We began with a nanobody of 119 residues, modelled against phosphoribosyl-ATP pyrophosphatase from Dinoroseobacter shibae.

Here is the target: MSVLARLEATIAARKGADPDSSWTAKLLAKGPEKCAEKFGEEAVEAIIEAVKGDRAKLTSEAADVLYHLLVMLAARDVALAEVLAELERREGISGISEKASR

And here is the starting binder: QWQLVESGGGLVQAGGSLRLSCTASGFTVSDYNNGWYRQTAGNEREWVAFIMSDGRPSYADSVKGRFTISRDNAKNTVYLQMNSLKPEDTAVYYCATFRIYKVIEFAYWGQGTPVTVSS

The predicted pose of the binder on its target:
């Protein structure tokens, strides 16, 4: 099981837990709008580090982005596997067929 | 290296009691938040009880007044005392330790100990 799949399972375990017990529990209790807001904040931080060219800090901010993406998905009951399946579907579509299906 | 081993599960009659133990190796339980979860076949793991690193406990509504979480730091062990057991408490019980590092929360799980409450 990948580290992302394990992290997703941890996030799912925090649904309905005491909001004061962790940041994950607090975000999930606040709802999908707050989860989305925090994802956007982390995305901006990752962009800043990418522009600066600091590889170590970009790696760290990218981890925060992946985590908050998973929290945002969990808030709307979207599994990581569903996102990966969509990417696989797009990989199999020709350029002409893809435009027709938009 | 981080390991959690649950024990103390078994068969008990309704109204009875059991004490579950979760012994940690590779880390000190009192440095982290710890919890007990339970799972029946085909269902998600359900939160049961939680103990913060500072010792503050919390409980799911379905077990309040019947279950008590505690820890023994000398034995590096977290306990779940389950009283007034009901058939609905039948599940596999899992111990978890939660580590928050740079905002991200990681969970470390035991293998589970089955509990059956007969009517």
């Amino acid at each position: 099981m990948s580290v992302l799949a394990r992290l997703e399972a941890t996030i799912a375990a925090r649904k309905g837990a005491d909001p004061d017990s962790s940041w994950t529990a607090k975000l999930l209790a606040k709802g999908p709008e707050k989860c989305a807001e925090k994802f956007g904040e982390e995305a901006v931080e990752a962009i800043i580090e990418a522009v600066k060219g600091d590889r170590a800090k970009l790696t760290s901010e990218a981890a925060d982005v992946l985590y908050h993406l998973l929290v945002m998905l969990a808030a709307r009951d979207v599994a990581l596997a569903e996102v990966l399946a969509e990417l696989e579907r797009r990989e199999g579509i020709s350029g002409i067929s893809e435009k027709a299906s938009r | 290296q981080w390991q959690l081993v649950e024990s103390g599960g078994g068969l008990v009659q309704a109204g009875g009691s059991l004490r579950l133990s979760c012994t940690a190796s590779g880390f000190t339980v009192s440095d982290y938040n710890n919890g007990w979860y339970r799972q029946t076949a085909g269902n998600e793991r359900e939160w049961v009880a939680f103990i913060m690193s500072d010792g503050r406990p919390s409980y799911a509504d379905s077990v309040k007044g019947r279950f008590t979480i505690s820890r023994d730091n000398a034995k590096n062990t977290v306990y779940l005392q389950m009283n007034s057991l009901k058939p609905e408490d039948t599940a596999v019980y899992y111990c978890a330790t939660f580590r928050i590092y740079k905002v991200i929360e990681f969970a470390y799980w035991g293998q589970g100990t089955p509990v059956t409450v007969s009517s």

Every structure and binding change came from computation on predicted interfaces, and none was measured. Residues are numbered sequentially along each chain, without an antibody numbering scheme.

The binder's CDR3 lay against the target's helices, with Phe98 on Arg14, Val103 on Trp23, Ile104 on Leu7 and Tyr67, and Ala107 on Thr10. Its Glu105 formed a salt bridge with target Arg14 and a hydrogen bond to Ser22. From CDR1, Asn33 hydrogen-bonded to the backbone of Ser21, in a target loop. Phe50 and Met52 of CDR2 rested on that same serine, with Phe50 also reaching Arg14. Framework residues Tyr37 and Trp109 covered target Ala13, and Tyr37 hydrogen-bonded to its backbone and to Arg14. This design served as the current lead until a mutant outranked it.

When I104E was applied, contact with the target was predicted to weaken. Binder Ile104 had nestled against target Leu7 and Tyr67, and with glutamate there the binder could not be placed reliably. A charge was probably unwelcome on that hydrophobic patch.

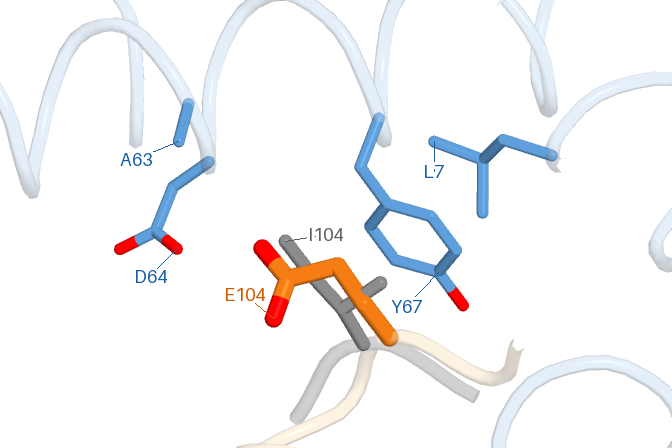
I104E is shown with target Leu7, Ala63, Asp64 and Tyr67, with the old side chain gray, the new one orange and the target's residues blue. Here and below, any dashes link polar atoms that lie close in one sampled model; some don't hold up in repeat predictions, and the text doesn't count them.

The A107V form of the binder gripped the target less tightly in the model. The small CDR3 alanine had sat directly on target Thr10, and valine left the pose uncertain, perhaps because its branched side chain needed more room.

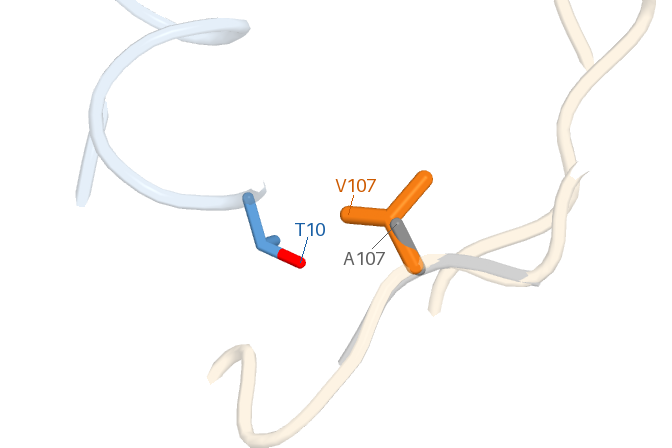
A107V is laid onto the earlier design's pose beside target Thr10.

The F106M variant was expected to lose affinity. Phe106, also in CDR3, had only grazed target Thr10, and the mutant had no dependable pose, so the contacts did not explain the loss.

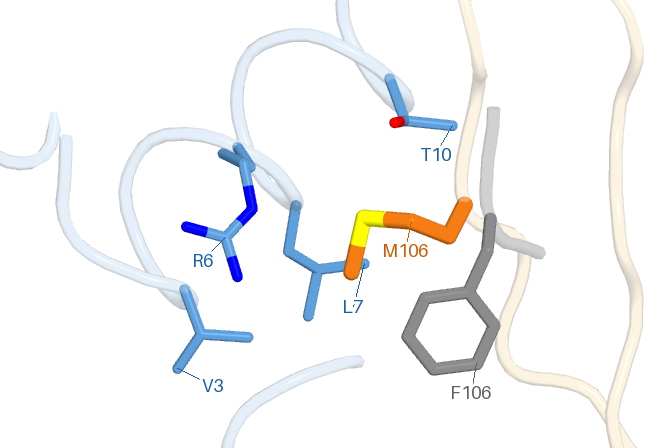
F106M is shown with target Val3, Arg6, Leu7 and Thr10.

A107T appeared to impair predicted binding. The alanine's fit against target Thr10 again gave way to an uncertain placement. Threonine is shaped much like valine but carries a hydroxyl, so the two mutants together suggested that bulk mattered more here than polarity.

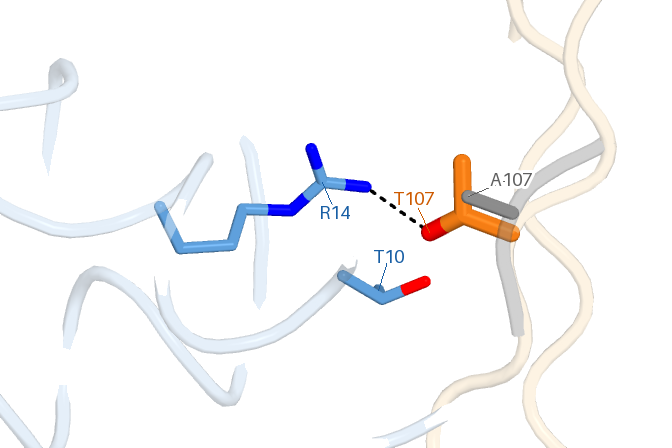
A107T is shown beside target Thr10 and Arg14.

With N33T applied, computed binding strengthened greatly, and this mutant became the current lead. The CDR1 asparagine's hydrogen bond to the backbone of target Ser21 disappeared, and the threonine merely brushed Arg14 and Ser21. But notice what happened around it. Binder Phe50 moved from target Arg14 to Ala17, binder Ser58 gained a hydrogen bond to Asp18, and binder Phe106 settled against Arg6. Giving up a local bond may have let the whole binder seat itself better.

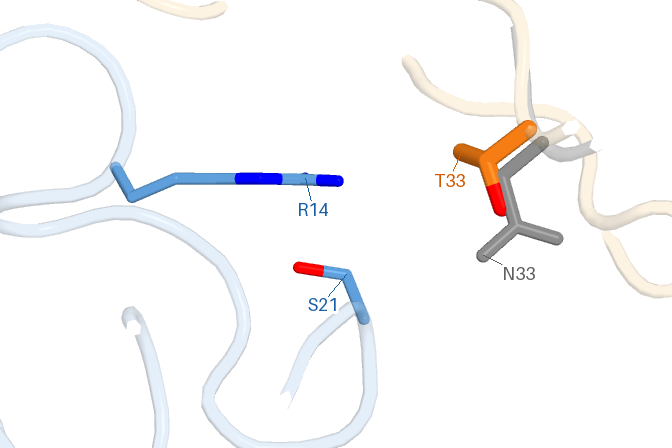
N33T is shown near target Arg14 and Ser21.

The F50Y form of this new lead was predicted to hold the target less tightly, and was set aside. The CDR2 ring kept its contacts with target Ala17 and Ser21, and now both hydrogen-bonded to Arg14 and pressed against it. On paper that looked like a gain, and the contacts alone did not account for the decline.

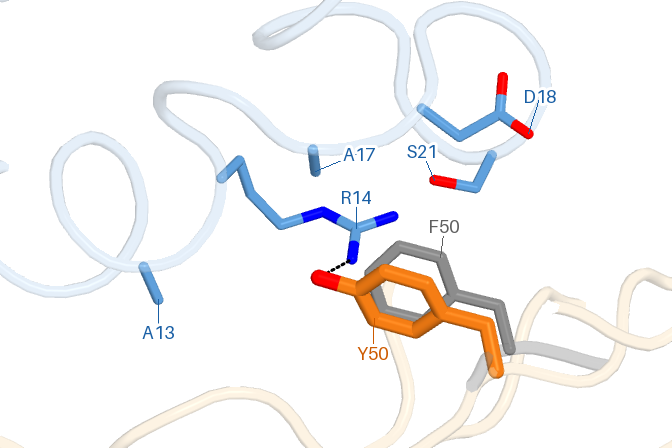
F50Y is shown among target Ala13, Arg14, Ala17, Asp18 and Ser21.

The S58N variant lost a great deal of predicted affinity. Ser58 in CDR2 had touched target Asp18 and hydrogen-bonded to it, whereas asparagine yielded no trustworthy arrangement. An amide can donate a hydrogen bond too, so the short reach of serine was probably what suited this spot.

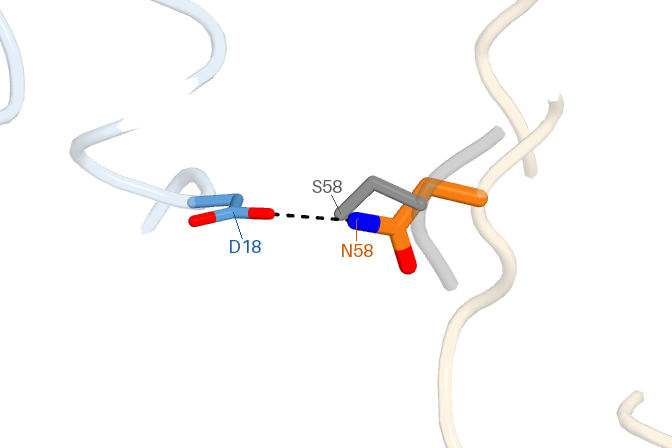
S58N is shown next to target Asp18.

I100Q appeared to improve modelled binding, making N33T+I100Q the current lead. Neither isoleucine nor glutamine at this CDR3 position kept up any contact with the target. Elsewhere, though, binder Phe50 gained contact with target Asp18, and binder Val103 with Tyr67. The benefit was presumably indirect, perhaps through the shape of the loop.

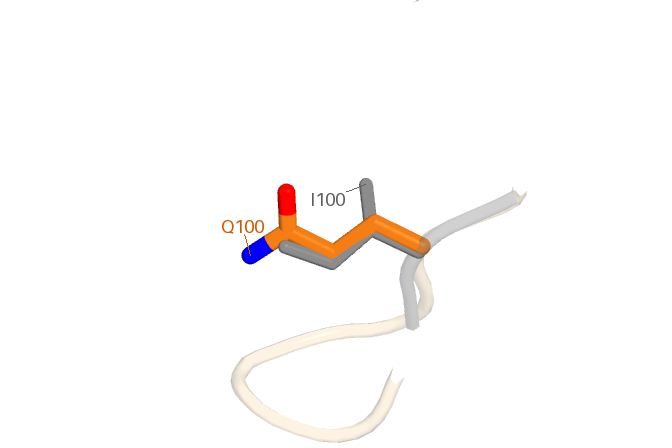
I100Q is shown with no target residue close enough to be drawn.

When M52K was introduced, the interaction was expected to weaken. Met52 in CDR2 had lain against target Ser21, while the lysine lay against Asp20 instead. Despite the opposite charges, no salt bridge appeared, and the new contact seemed a poor exchange for the old.

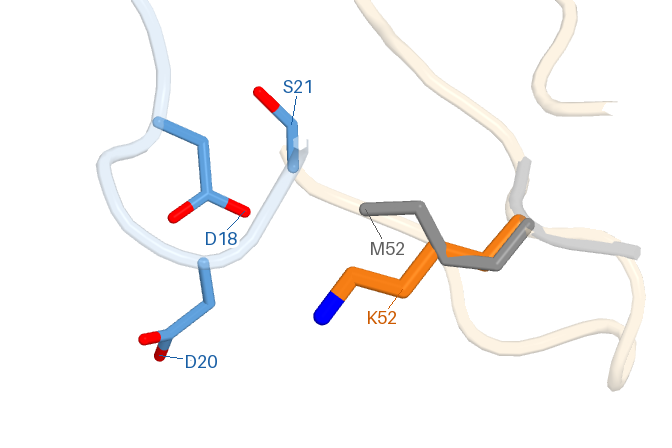
M52K is shown with target Asp18, Asp20 and Ser21.

The F98W form had a far looser predicted grip. In the current lead, binder Phe98 leaned on target Thr10 and Arg14, and with tryptophan no convincing pose emerged. The residue was still aromatic, so the likely trouble was fitting a larger ring against the helix.

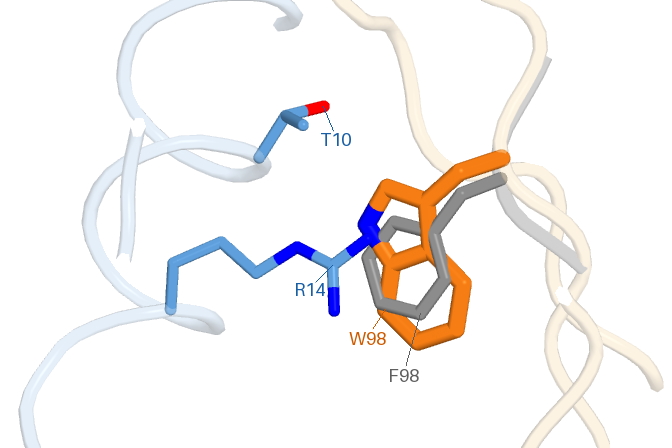
F98W is shown beside target Thr10 and Arg14.

The E105H variant was predicted to lose much of its affinity. Binder Glu105 had rested on target Thr10 and Arg14, paired its charge with that arginine, and hydrogen-bonded to Ser22. Histidine left the placement unresolved, plausibly because it could not supply the negative charge.

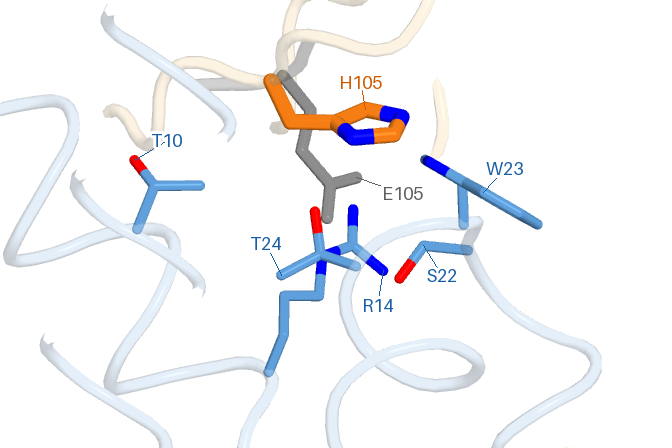
E105H is shown among target Thr10, Arg14, Ser22, Trp23 and Thr24.

F106N appeared to impair computed binding severely. Binder Phe106, so lightly engaged at the start, by now spread across target Val3, Arg6 and Leu7. The mutant had no reliable pose, and a small polar amide was probably unable to cover that stretch of helix as the ring had.

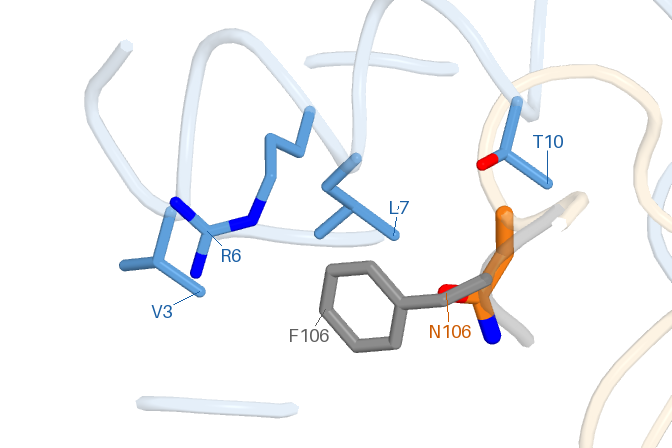
F106N is laid onto the earlier design's pose with target Val3, Arg6, Leu7 and Thr10.

When I104L was applied, the modelled interaction weakened. The binder's leucine met target Leu7 and Tyr67 just as isoleucine had, so the contacts offered no explanation. Taken with the glutamate mutant, this suggested that the site was sensitive to side-chain shape as well as hydrophobicity.

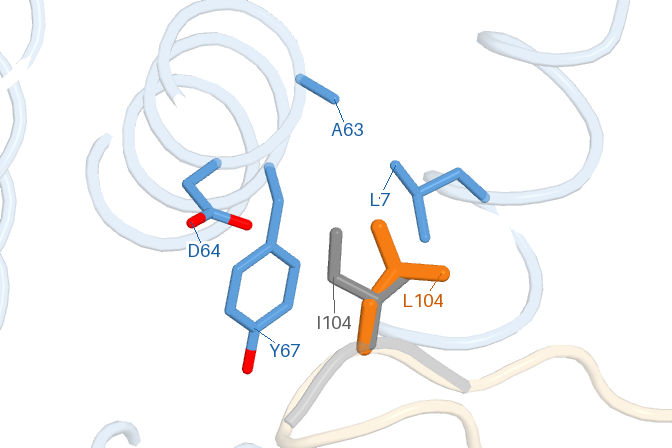
I104L is shown with target Leu7, Ala63, Asp64 and Tyr67.

The E105Y form was expected to grip the target far less tightly. Where the binder's glutamate had tied target Arg14 and Ser22 together, tyrosine gave no credible pose. Like histidine, it put a ring in place of a carboxylate, which again pointed to a need for negative charge, a slimmer shape, or both.

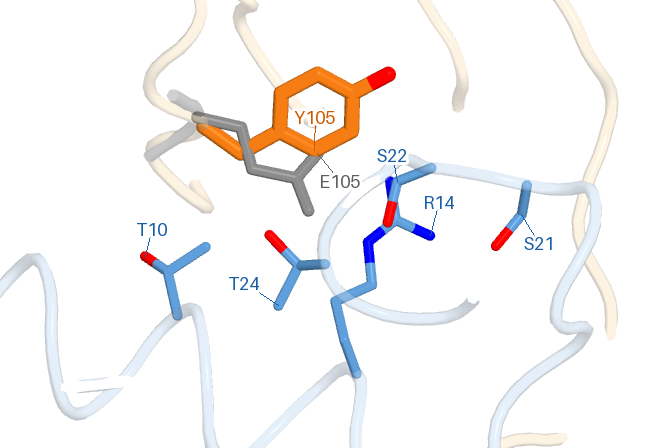
E105Y is laid onto the earlier design's pose among target Thr10, Arg14, Ser21, Ser22 and Thr24.

The F50Y variant, made this time from N33T+I100Q, gained predicted affinity and became the current lead. Binder Tyr50 kept the ring's contacts with target Ala17, Asp18 and Ser21 and added a hydrogen bond to Arg14. Binder Glu105 stopped packing against that arginine but kept its salt bridge. Recall that the earlier tyrosine had pressed on Arg14 and lacked the Asp18 contact. The two backgrounds differed only by I100Q, which may have shifted the ring to where its hydroxyl could bond without crowding.

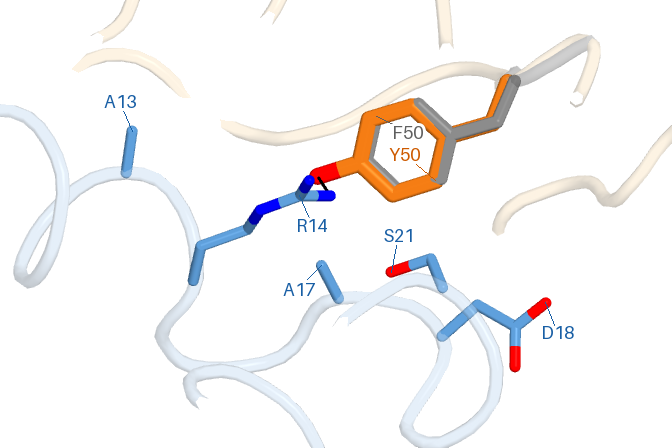
F50Y is shown with target Ala13, Arg14, Ala17, Asp18 and Ser21.

S58R appeared to impair predicted binding greatly. The binder's arginine replaced serine's hydrogen bond to target Asp18 with a salt bridge, and binder Glu105 packed against Arg14 again, but Tyr50 lost its contact with Asp18. As with asparagine, a longer side chain probably disturbed a close fit, even with a favorable charge.

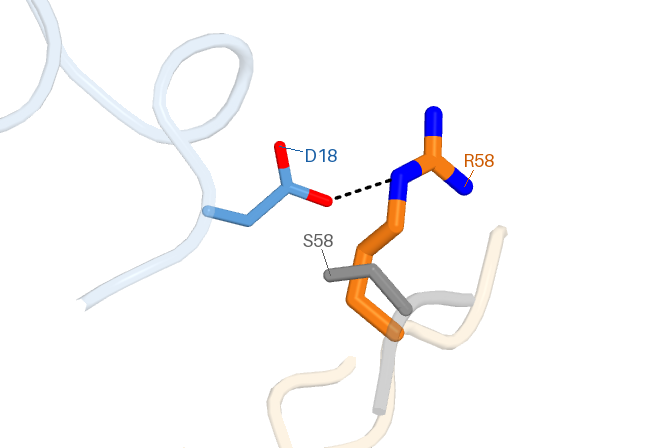
S58R is shown beside target Asp18.

The best design overall was therefore N33T+F50Y+I100Q, which had a confidently modelled interface and was predicted to bind far better than the start.

Here is its sequence: QWQLVESGGGLVQAGGSLRLSCTASGFTVSDYTNGWYRQTAGNEREWVAYIMSDGRPSYADSVKGRFTISRDNAKNTVYLQMNSLKPEDTAVYYCATFRQYKVIEFAYWGQGTPVTVSS

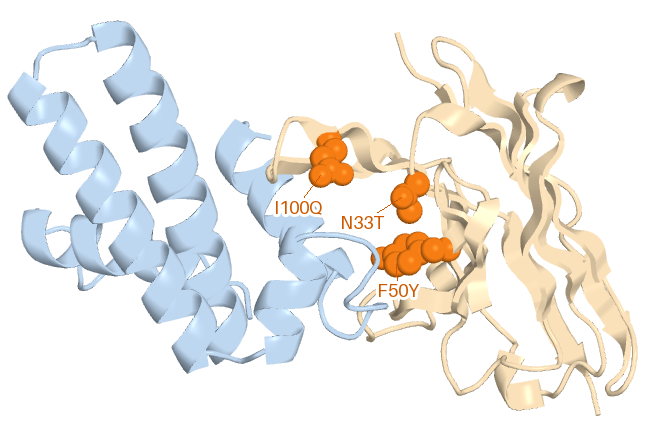
The whole final complex is shown with the target pale blue, the binder pale orange and the side chains of N33T+F50Y+I100Q as orange spheres.

So what did this target want from a binder? Around target Arg14, the predictions favored a glutamate at binder position 105, which in the final design also hydrogen-bonded to Ser22 and Thr24, and a phenylalanine at 98. Along the helices they favored well-fitted hydrophobic side chains: binder Phe106 across Val3, Arg6 and Leu7, Ile104 on Tyr67, and a small Ala107 against Thr10. Binder Val103, Tyr37 and Trp109 completed that surface, though they were never varied.

At the target's loop, the predictions favored a short Ser58 bonding to Asp18, alongside the binder's untested Trp47 and Arg56, and Met52 on Ser21. They preferred binder Thr33 and Gln100, apparently for indirect reasons, and Tyr50 only once Gln100 was present. They argued against extra bulk at binder positions 58, 98 and 107, lysine at 52, charge or altered branching at 104, and replacing the carboxylate at 105 or the ring at 106. An added hydrogen bond or salt bridge seemed worth having only when the surrounding fit could accommodate it.